A lone tryptophan lies among the phenylalanines and aliphatic side chains of a largely helical site on holo-[acyl-carrier-protein] synthase from Anaerolineae, the target here. Arginines and acidic residues flank this nonpolar patch. Every structure and outcome below is a computed prediction, judged where the two proteins meet, and none has been measured.

Target sequence: MKLITGLDLVEIARFRQLNPEILSRFYERVFTPAEIEYIGKRFEAAAGIFCAKEAIVKALGCGIGPVSWQEVEIHHTADGMPQADLHGSALQLANQMGMQQCSISISHTREYASAVAVALLEDEESSKTQ

Starting design, a 77-residue minibinder: NKKEEAEEMERLATRIITLMIRKRSGDEAENEKYRKKMKKLKKLLMKVFGVSEEELEKMNNEELLKLLYKKLEEAEQ

Folding the sequences together gives this model.
């Protein structure tokens, strides 16, 4: 088993300071409809989910391009725990890597949002390879 | 074709916004990386979308994004 990680940090004010028309177009490209509904008017929520997507993409070892923003979807359980769903090219890449589980955590202060992604990869050099 | 150009323009606009969001206050090394990435994206805008260098030099990032979105709306008619 190998551990991979990704981490991201962003200033929440960067979202607040964008022109609303520009921000709306950005939201439509980056977030799924369900994520937009969850975010509502809360800039810290947008920054947190953005950070989570970035952290996961870093852990996968790719950039946005091969994997699109919406292929990494963040949702929350009834208890408020963030979870990631991978789709399309993101899911295919994760499967190719032998990724067993991807766990995320999101936190923010008044000024910053941060997220970490941790995943286990299945070890290809496991015993009994004879 | 016009549909493929519009989608590429939208992707470039999203990349510009992403760079603006990730620009960090007081970090000169990160700001230098930001400037290099932004310069590369502006060159792509000139090549793919026909925006002149003279137009780009007159614009800040917000003005550039508004122009791109206006061109996208015209193409989507």
């Amino acid at each position: 088993m190998k551990l991979i990680t990704g981490l991201d940090l962003v200033e929440i004010a960067r979202f607040r300071q964008l022109n609303p028309e520009i921000l709306s177009r950005f939201y439509e490209r980056v977030f799924t409809p369900a994520e937009i509904e969850y975010i509502g008017k809360r800039f810290e929520a947008a920054a947190g989910i953005f950070c989570a997507k970035e952290a996961i993409v870093k852990a996968l070892g790719c950039g946005i391009g091969p994997v699109s923003w919406q292929e990494v979807e963040i949702h929350h359980t009834a208890d408020g725990m963030p979870q990631a769903d991978l789709h399309g090219s993101a899911l295919q890449l994760a499967n190719q890597m032998g990724m067993q589980q991807c766990s995320i955590s999101i936190s923010h202060t008044r000024e910053y949002a941060s997220a970490v992604a941790v995943a286990l990869l299945e070890d290809e050099e496991s015993s009994k390879t004879q | 074709n016009k549909k493929e150009e519009a989608e590429e323009m939208e992707r470039l606009a999203t990349r510009i916004i992403t760079l603006m969001i990730r620009k960090r206050s007081g970090d000169e090394a990160e700001n230098e990386k930001y400037r290099k990435k932004m310069k590369k994206l502006k060159k792509l805008l000139m090549k793919v979308f026909g925006v002149s260098e003279e137009e780009l030099e007159k614009m800040n990032n917000e003005e550039l994004l508004k122009l791109l979105y206006k061109k996208l709306e015209e193409a989507e008619q």

The binder meets the target through its first helix, the following loop and its fourth helix. Each step makes substitutions in the incumbent, the best design so far, and is compared with it. Residues belong to the binder unless identified as the target's.

Step 1 changes Ile17 to Gln and Leu65 to Val. Ile17, in the first helix, packs against target Ile22 and Phe26, and Leu65, in the fourth, meets that same isoleucine. The pair is computed to be unfavorable. Gln17 keeps both neighbors, but Val65 loses steady contact. A polar amide on a greasy surface and a shorter reach could each contribute.

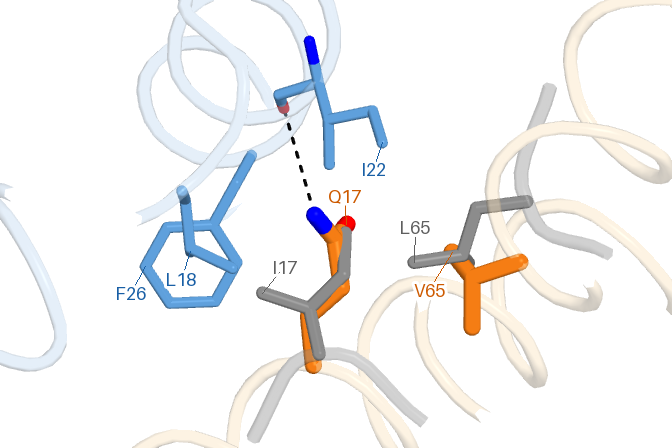
Ile17 to Gln and Leu65 to Val near target Leu18, Ile22 and Phe26, with old side chains gray, new ones orange and target residues blue. In every panel, a dashed line is a polar contact in that particular model; the text goes by what most predictions agree on, which may be fewer bonds.

Step 2 takes Glu10 to Lys and Arg24 to Met. Glu10, in the first helix, forms a salt bridge with target Arg25 and rests on target Arg29, while loop residue Arg24 only grazes the target. The result is a large predicted loss. No reliable pose emerges, so the charge reversal is only a suspect and cannot be separated from the loop change.

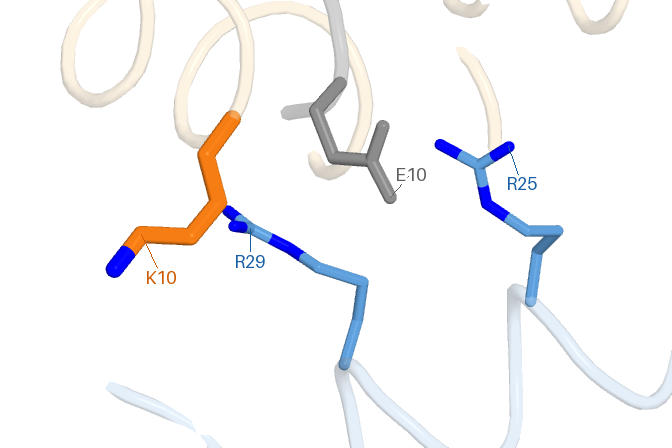
Glu10 to Lys, overlaid on the earlier pose, with target Arg25 and Arg29.

Step 3 changes only Ile21 to Gln. This first-helix isoleucine nestles among target Arg14, Phe15, Leu18, Phe26 and Phe50. The predicted effect is strongly negative, and the binder's placement becomes uncertain. Burying an amide costs it hydrogen bonds to water, which such a nonpolar pocket probably cannot replace.

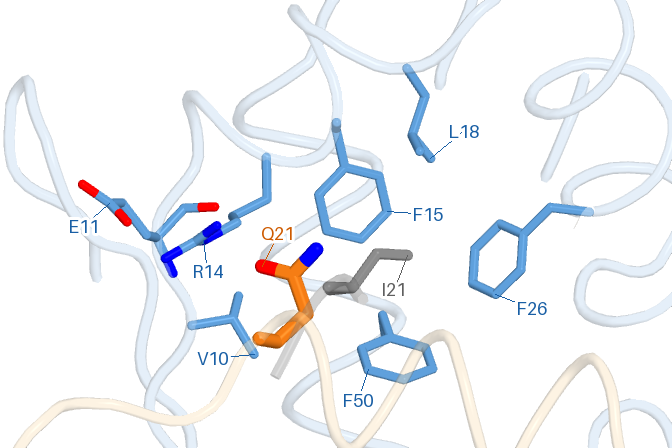
Ile21 to Gln among target Arg14, Phe15, Leu18, Phe26 and Phe50.

Step 4 combines Arg22 to Leu with Arg24 to Phe. Arg22 ends the first helix and pairs with target Glu54, whereas Arg24 has only glancing contacts. This variant underperforms in silico. Leu22 packs against target Phe50 and Glu54, Phe24 finds no lasting partner, and Glu62 lets go of target Asn19. The new packing may not repay the lost salt bridge.

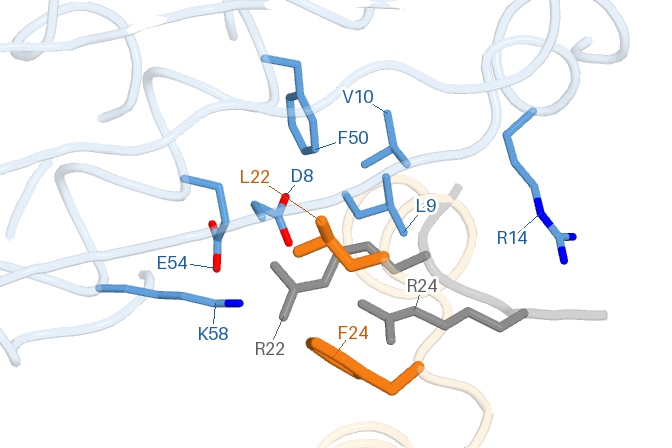
Arg22 to Leu and Arg24 to Phe near target Asp8, Arg14, Phe50 and Glu54.

Step 5 puts another residue into the phenylalanine-lined pocket, changing Ile21 to Lys. It is computed to be highly unfavorable and yields no trustworthy pose. Lysine has a hydrocarbon stem, but its charged tip likely tolerates burial poorly, especially beside target Arg14.

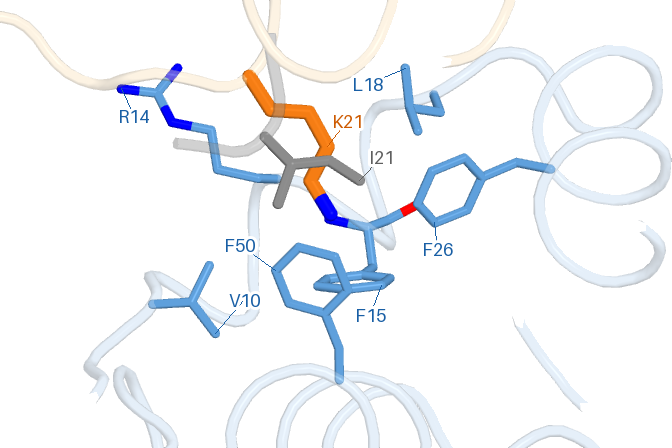
Ile21 to Lys, overlaid on the earlier pose, with target Arg14, Phe15, Phe26 and Phe50.

Step 6 changes Ser25 to Gln and Tyr69 to Ala. Ser25, in the loop, hydrogen-bonds to target Glu11 and Arg14, and Tyr69, in the fourth helix, lies against target Ile22 and Arg25. A predicted loss follows, with no dependable pose. Removing the ring's packing surface is a plausible cause, though the loop change may share responsibility.

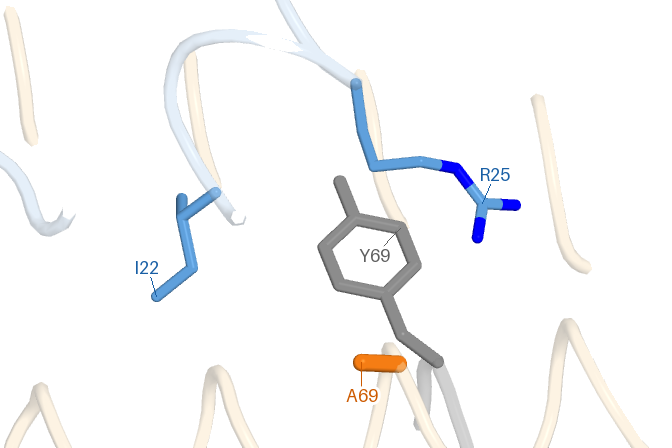
Tyr69 to Ala, overlaid on the earlier pose, with target Ile22 and Arg25.

Step 7 shortens Glu62 to Asp. This fourth-helix glutamate hydrogen-bonds to target Asn19 and touches target Ile22. The predicted effect is about neutral, and the incumbent stays. Asp62 makes no steady contact, and Glu73 loses its salt bridge to target Arg25, suggesting that these contacts contribute little here.

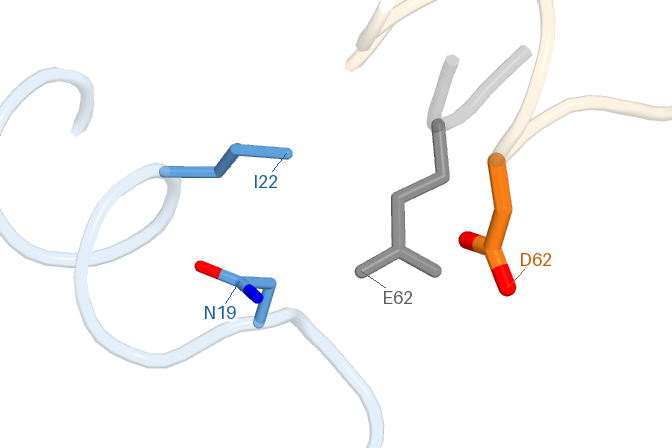
Glu62 to Asp beside target Asn19 and Ile22.

Step 8 changes Ile21 to Tyr, offering a ring where the isoleucine meets three target phenylalanines. The variant underperforms badly in silico and cannot be placed with confidence. Aromatic neighbors need not welcome another aromatic residue: tyrosine is probably too bulky, and its hydroxyl needs a partner.

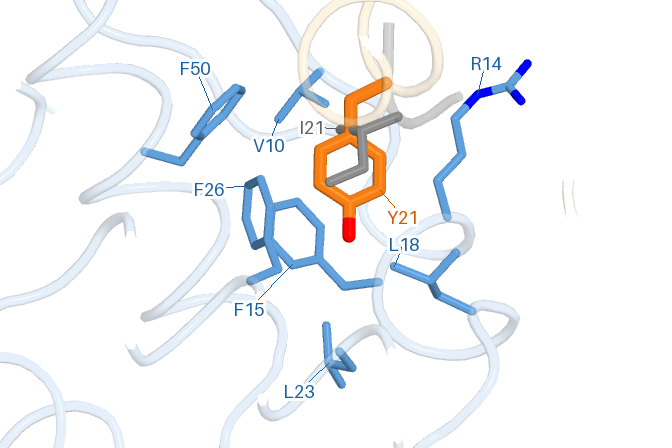
Ile21 to Tyr among target Phe15, Leu18, Phe26 and Phe50.

Step 9 pairs Glu7 to Asp with Ile21 to Glu. Glu7, early in the first helix, forms a salt bridge with target Arg29, and Ile21 fills the pocket. The predicted loss is large, and the pose is unresolved. Given the single substitutions at position 21, a buried carboxylate is the likelier cause, though it is not isolated.

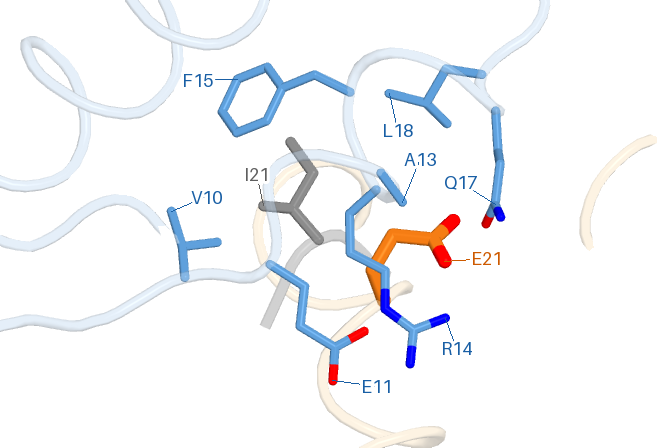
Ile21 to Glu, overlaid on the earlier pose, with target Val10, Arg14, Phe15 and Leu18.

Step 10 changes Glu7 to Gln, Arg11 to Lys, Tyr69 to Phe and Leu72 to Trp. Glu7 pairs with target Arg29, which Arg11 brushes; Tyr69 covers target Ile22 and Arg25, and Leu72 skims the latter. The set is computed to be unfavorable. Phe69 preserves the packing, Trp72 settles against target Arg25 and Lys11 remains marginal. Gln7 loses the salt bridge, one possible source of the decline.

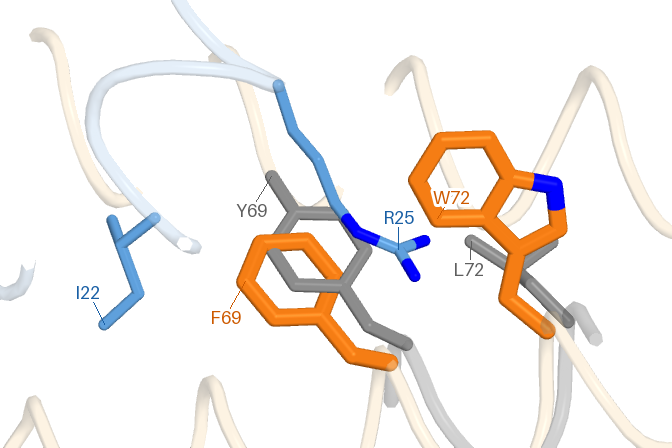
Tyr69 to Phe and Leu72 to Trp beside target Ile22 and Arg25.

Step 11 changes Ser25 to Pro, replacing the loop residue that hydrogen-bonds to target Glu11 and Arg14. The predicted effect is strongly positive, and this design becomes the incumbent. Pro25 has no steady target contact, but the backbone of Met20 now hydrogen-bonds to target Arg14, and Lys66 packs on target Ile22. Proline restricts backbone motion, so it may help indirectly, by holding the loop in a shape that seats the helices better.

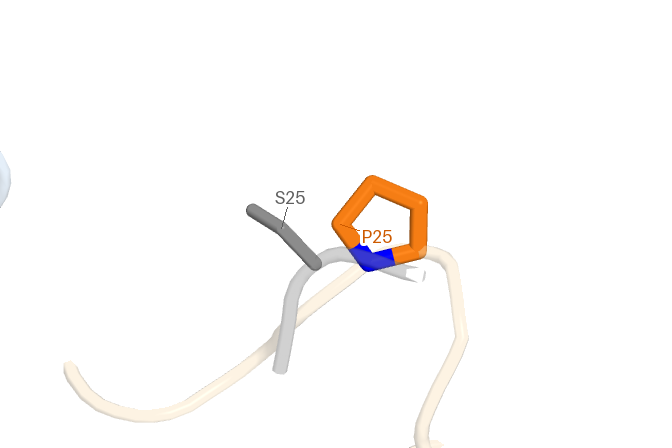
Ser25 to Pro, with the earlier binder superposed and no target residue near enough to draw.

Step 12 changes Ile17 to Val, Arg22 to Leu, Tyr69 to Arg and Glu73 to Tyr. In this incumbent, Ile17 touches target Ile22 and Phe26, Arg22 bridges target Asp8 and Glu54, Tyr69 rests on target Arg25, and Glu73 scarcely reaches it. Together they bring a large predicted loss. Val17 keeps only the phenylalanine, Leu22 trades salt bridges for packing, Arg69 makes faint contact and Tyr73 nothing steady. The damage may well be cumulative.

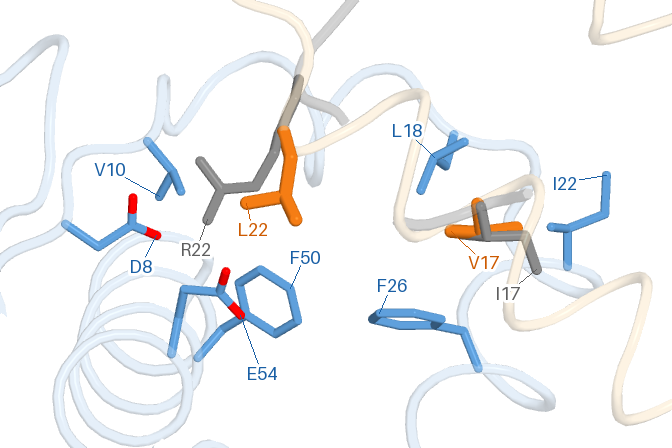
Arg22 to Leu and Ile17 to Val near target Asp8, Ile22, Phe26, Phe50 and Glu54.

Step 13 takes Leu65 to Tyr and Tyr69 to Glu, residues that pack on target Ile22 and Arg25, respectively. This is computed to be very unfavorable. Both contacts survive, and Glu69 gains a salt bridge to target Arg29. However, Glu7 and Glu10 lose their bridges, and Glu62 its hydrogen bond, so the new pairing may come at the expense of older ones.

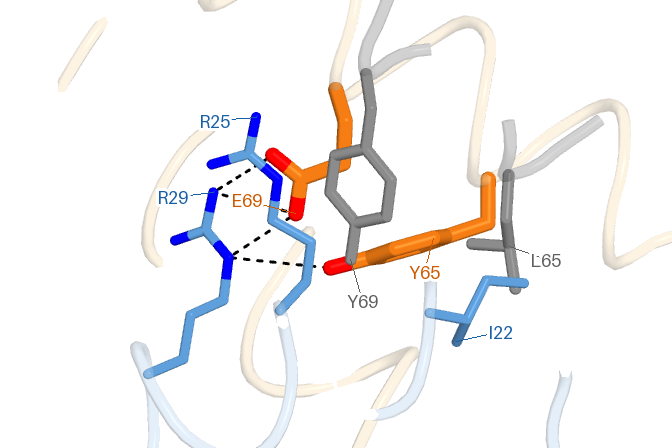
Tyr69 to Glu and Leu65 to Tyr with target Ile22, Arg25 and Arg29.

Step 14 changes Glu10 to Arg and Glu62 to Gln. Glu10 pairs with target Arg25, while Glu62 hydrogen-bonds to target Asn19 and touches target Ile22. The variant outperforms the incumbent in silico and replaces it. Gln62 packs on target Leu18 and hydrogen-bonds to the backbone of target Asn19, which may suit an amide able to donate hydrogen bonds. Arg10 sits near the like-charged target Arg25, hardly an explanation for a gain. A positive charge at position 10 is thus tolerable here, so charge reversal alone may not explain step 2.

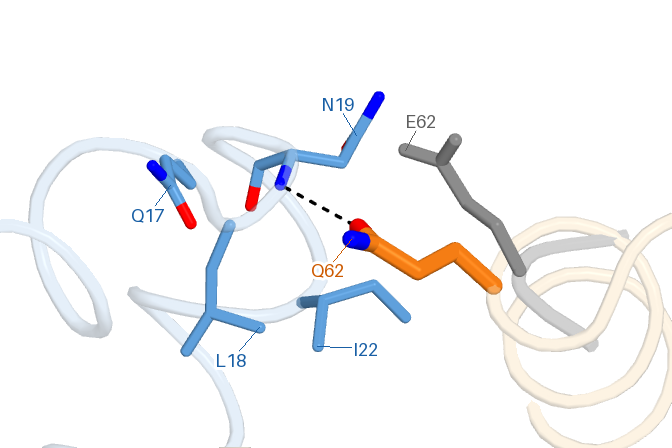
Glu62 to Gln near target Gln17, Leu18, Asn19 and Ile22.

Step 15 changes Arg11 to Tyr, Ile21 to Val, Arg22 to Ala and Glu73 to Tyr. Arg11 grazes target Arg29, and Ile21 occupies the pocket with its backbone bonded to target Arg14. Arg22 pairs with target Asp8 and Glu54, and Glu73 with target Arg25. The predicted effect is sharply negative. Tyr11 reaches target Ile64, but Val21 misses target Phe26, and Ala22 and Tyr73 hold no steady contacts. An underfilled pocket and lost salt bridges probably outweigh the addition.

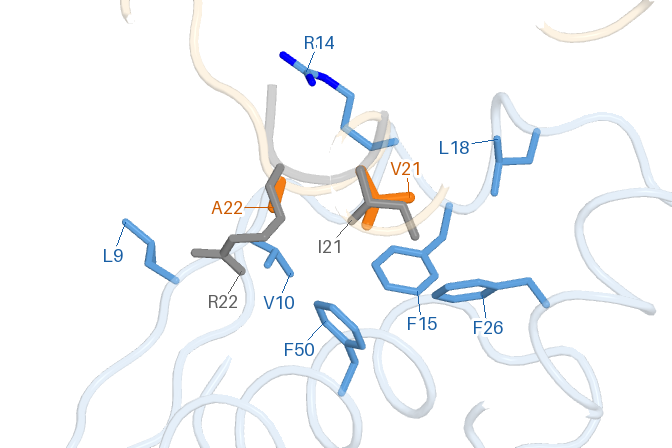
Ile21 to Val and Arg22 to Ala near target Arg14, Phe15, Leu18, Phe26 and Phe50.

Step 16 changes Met20 to Phe, Arg22 to Lys, Lys66 to Leu and Glu73 to Asp. Met20 bonds to target Arg14 through its backbone, Lys66 packs on target Asn19 and Ile22, and Arg22 and Glu73 make the salt bridges just described. The result is a predicted gain, and all four are carried forward. Phe20 lies against target Arg14, Gln17 and Leu18, while Leu66 adds target Glu21 to its neighbors. Lys22 keeps the bridge to target Asp8 and touches target Phe50, and Asp73 still pairs with target Arg25. Broader packing with charges preserved is a likely reason, though no single substitution can be credited.

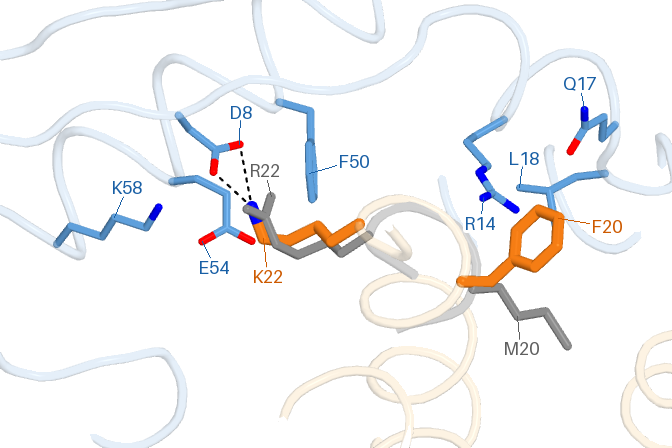
Arg22 to Lys and Met20 to Phe near target Asp8, Arg14, Gln17, Leu18 and Phe50.

Step 17 changes Ile21 to Gln and Tyr69 to His. Ile21 now touches target Val10 as well as its original pocket, and Tyr69 rests on target Arg25. The pair underperforms severely in silico, leaving no credible pose. This echoes step 3 and suggests that the added packing cannot rescue a polar residue in the pocket, although His69 may also matter.

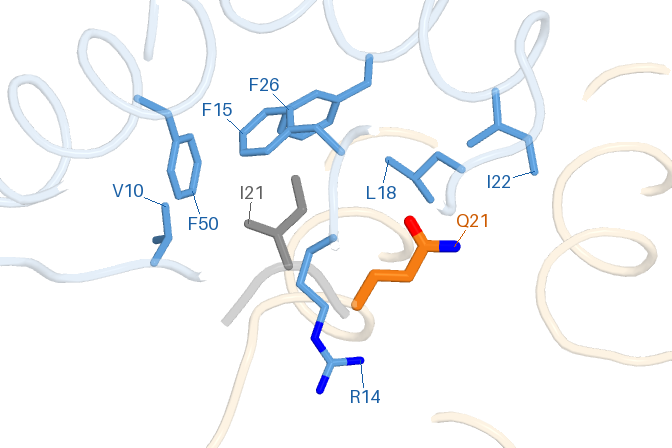
Ile21 to Gln, overlaid on the earlier pose, with target Val10, Phe15, Phe26 and Phe50.

Step 18 changes Thr18 to Val, where the first helix meets target Phe50 and the site's tryptophan, Trp69. The computed outcome is essentially unchanged, so the threonine stays. Val18 keeps both contacts and adds target Phe26. The two side chains have similar shapes, which suggests that the hydroxyl matters little.

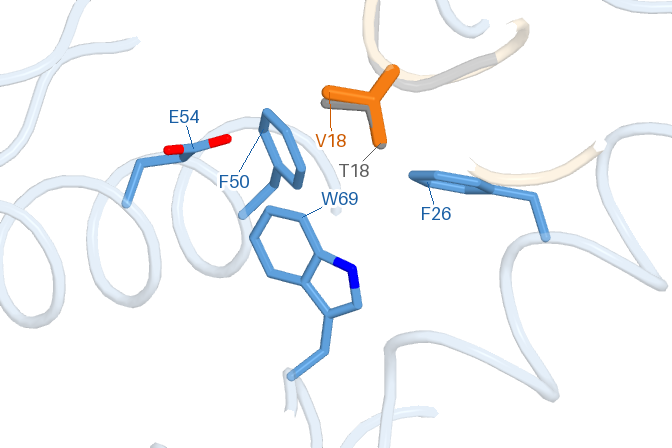
Thr18 to Val near target Phe26, Phe50 and Trp69.

Step 19 changes Ile21 to Asn and Lys23 to His. Ile21 fills the pocket, and loop residue Lys23 makes a backbone hydrogen bond to target Arg14. A large predicted loss results, with no convincing pose. A short, polar asparagine probably fits the pocket poorly, while the effect of His23 remains unknown.

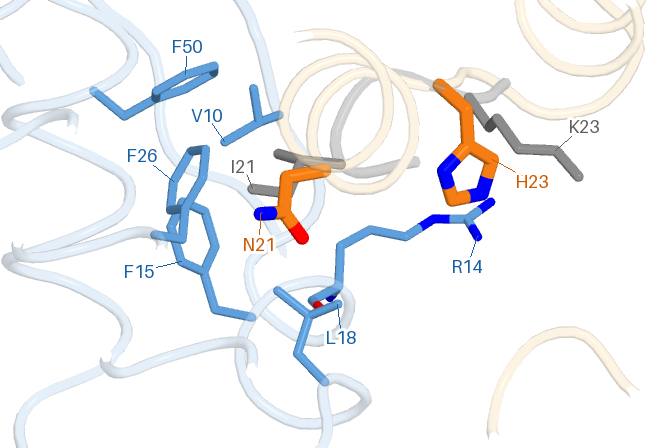
Ile21 to Asn and Lys23 to His, overlaid on the earlier pose, with target Arg14, Phe15, Phe26 and Phe50.

The best design overall is the incumbent from step 16, which far outperforms the start in silico and has a confidently predicted interface. It carries Arg10, Phe20, Lys22, Pro25, Gln62, Leu66 and Asp73.

Final sequence: NKKEEAEEMRRLATRIITLFIKKRPGDEAENEKYRKKMKKLKKLLMKVFGVSEEELEKMNNQELLLLLYKKLDEAEQ

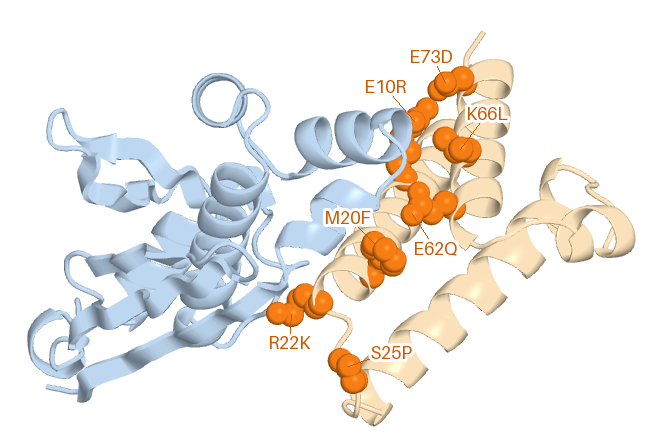
The whole final complex, with the target pale blue, the binder pale orange and side chains that differ from the start as orange spheres.

For this target, the predictions favor above all an isoleucine at binder position 21, set among target Phe15, Leu18, Phe26 and Phe50. Polar, charged and bulky aromatic replacements fare badly, and even valine appears only in a losing combination. Around it, they favor nonpolar packing from Ile17, Leu65 and Leu66 on target Ile22, threonine or valine at 18 against target Trp69, and rings at 20 and 69 against target Arg14 and Arg25. In the loop, they favor proline at 25, the only substitution shown to give a predicted gain by itself.

At the rim, the favored design has a positive residue at 22 facing target Asp8, acidic residues at 7 and 73 facing target Arg29 and Arg25, and an amide at 62 reaching the target backbone. These preferences are less certain because they rest mostly on combined substitutions. The predictions argue against disturbing the pocket, removing the charge at 22, or giving up established packing and salt bridges for a new contact elsewhere.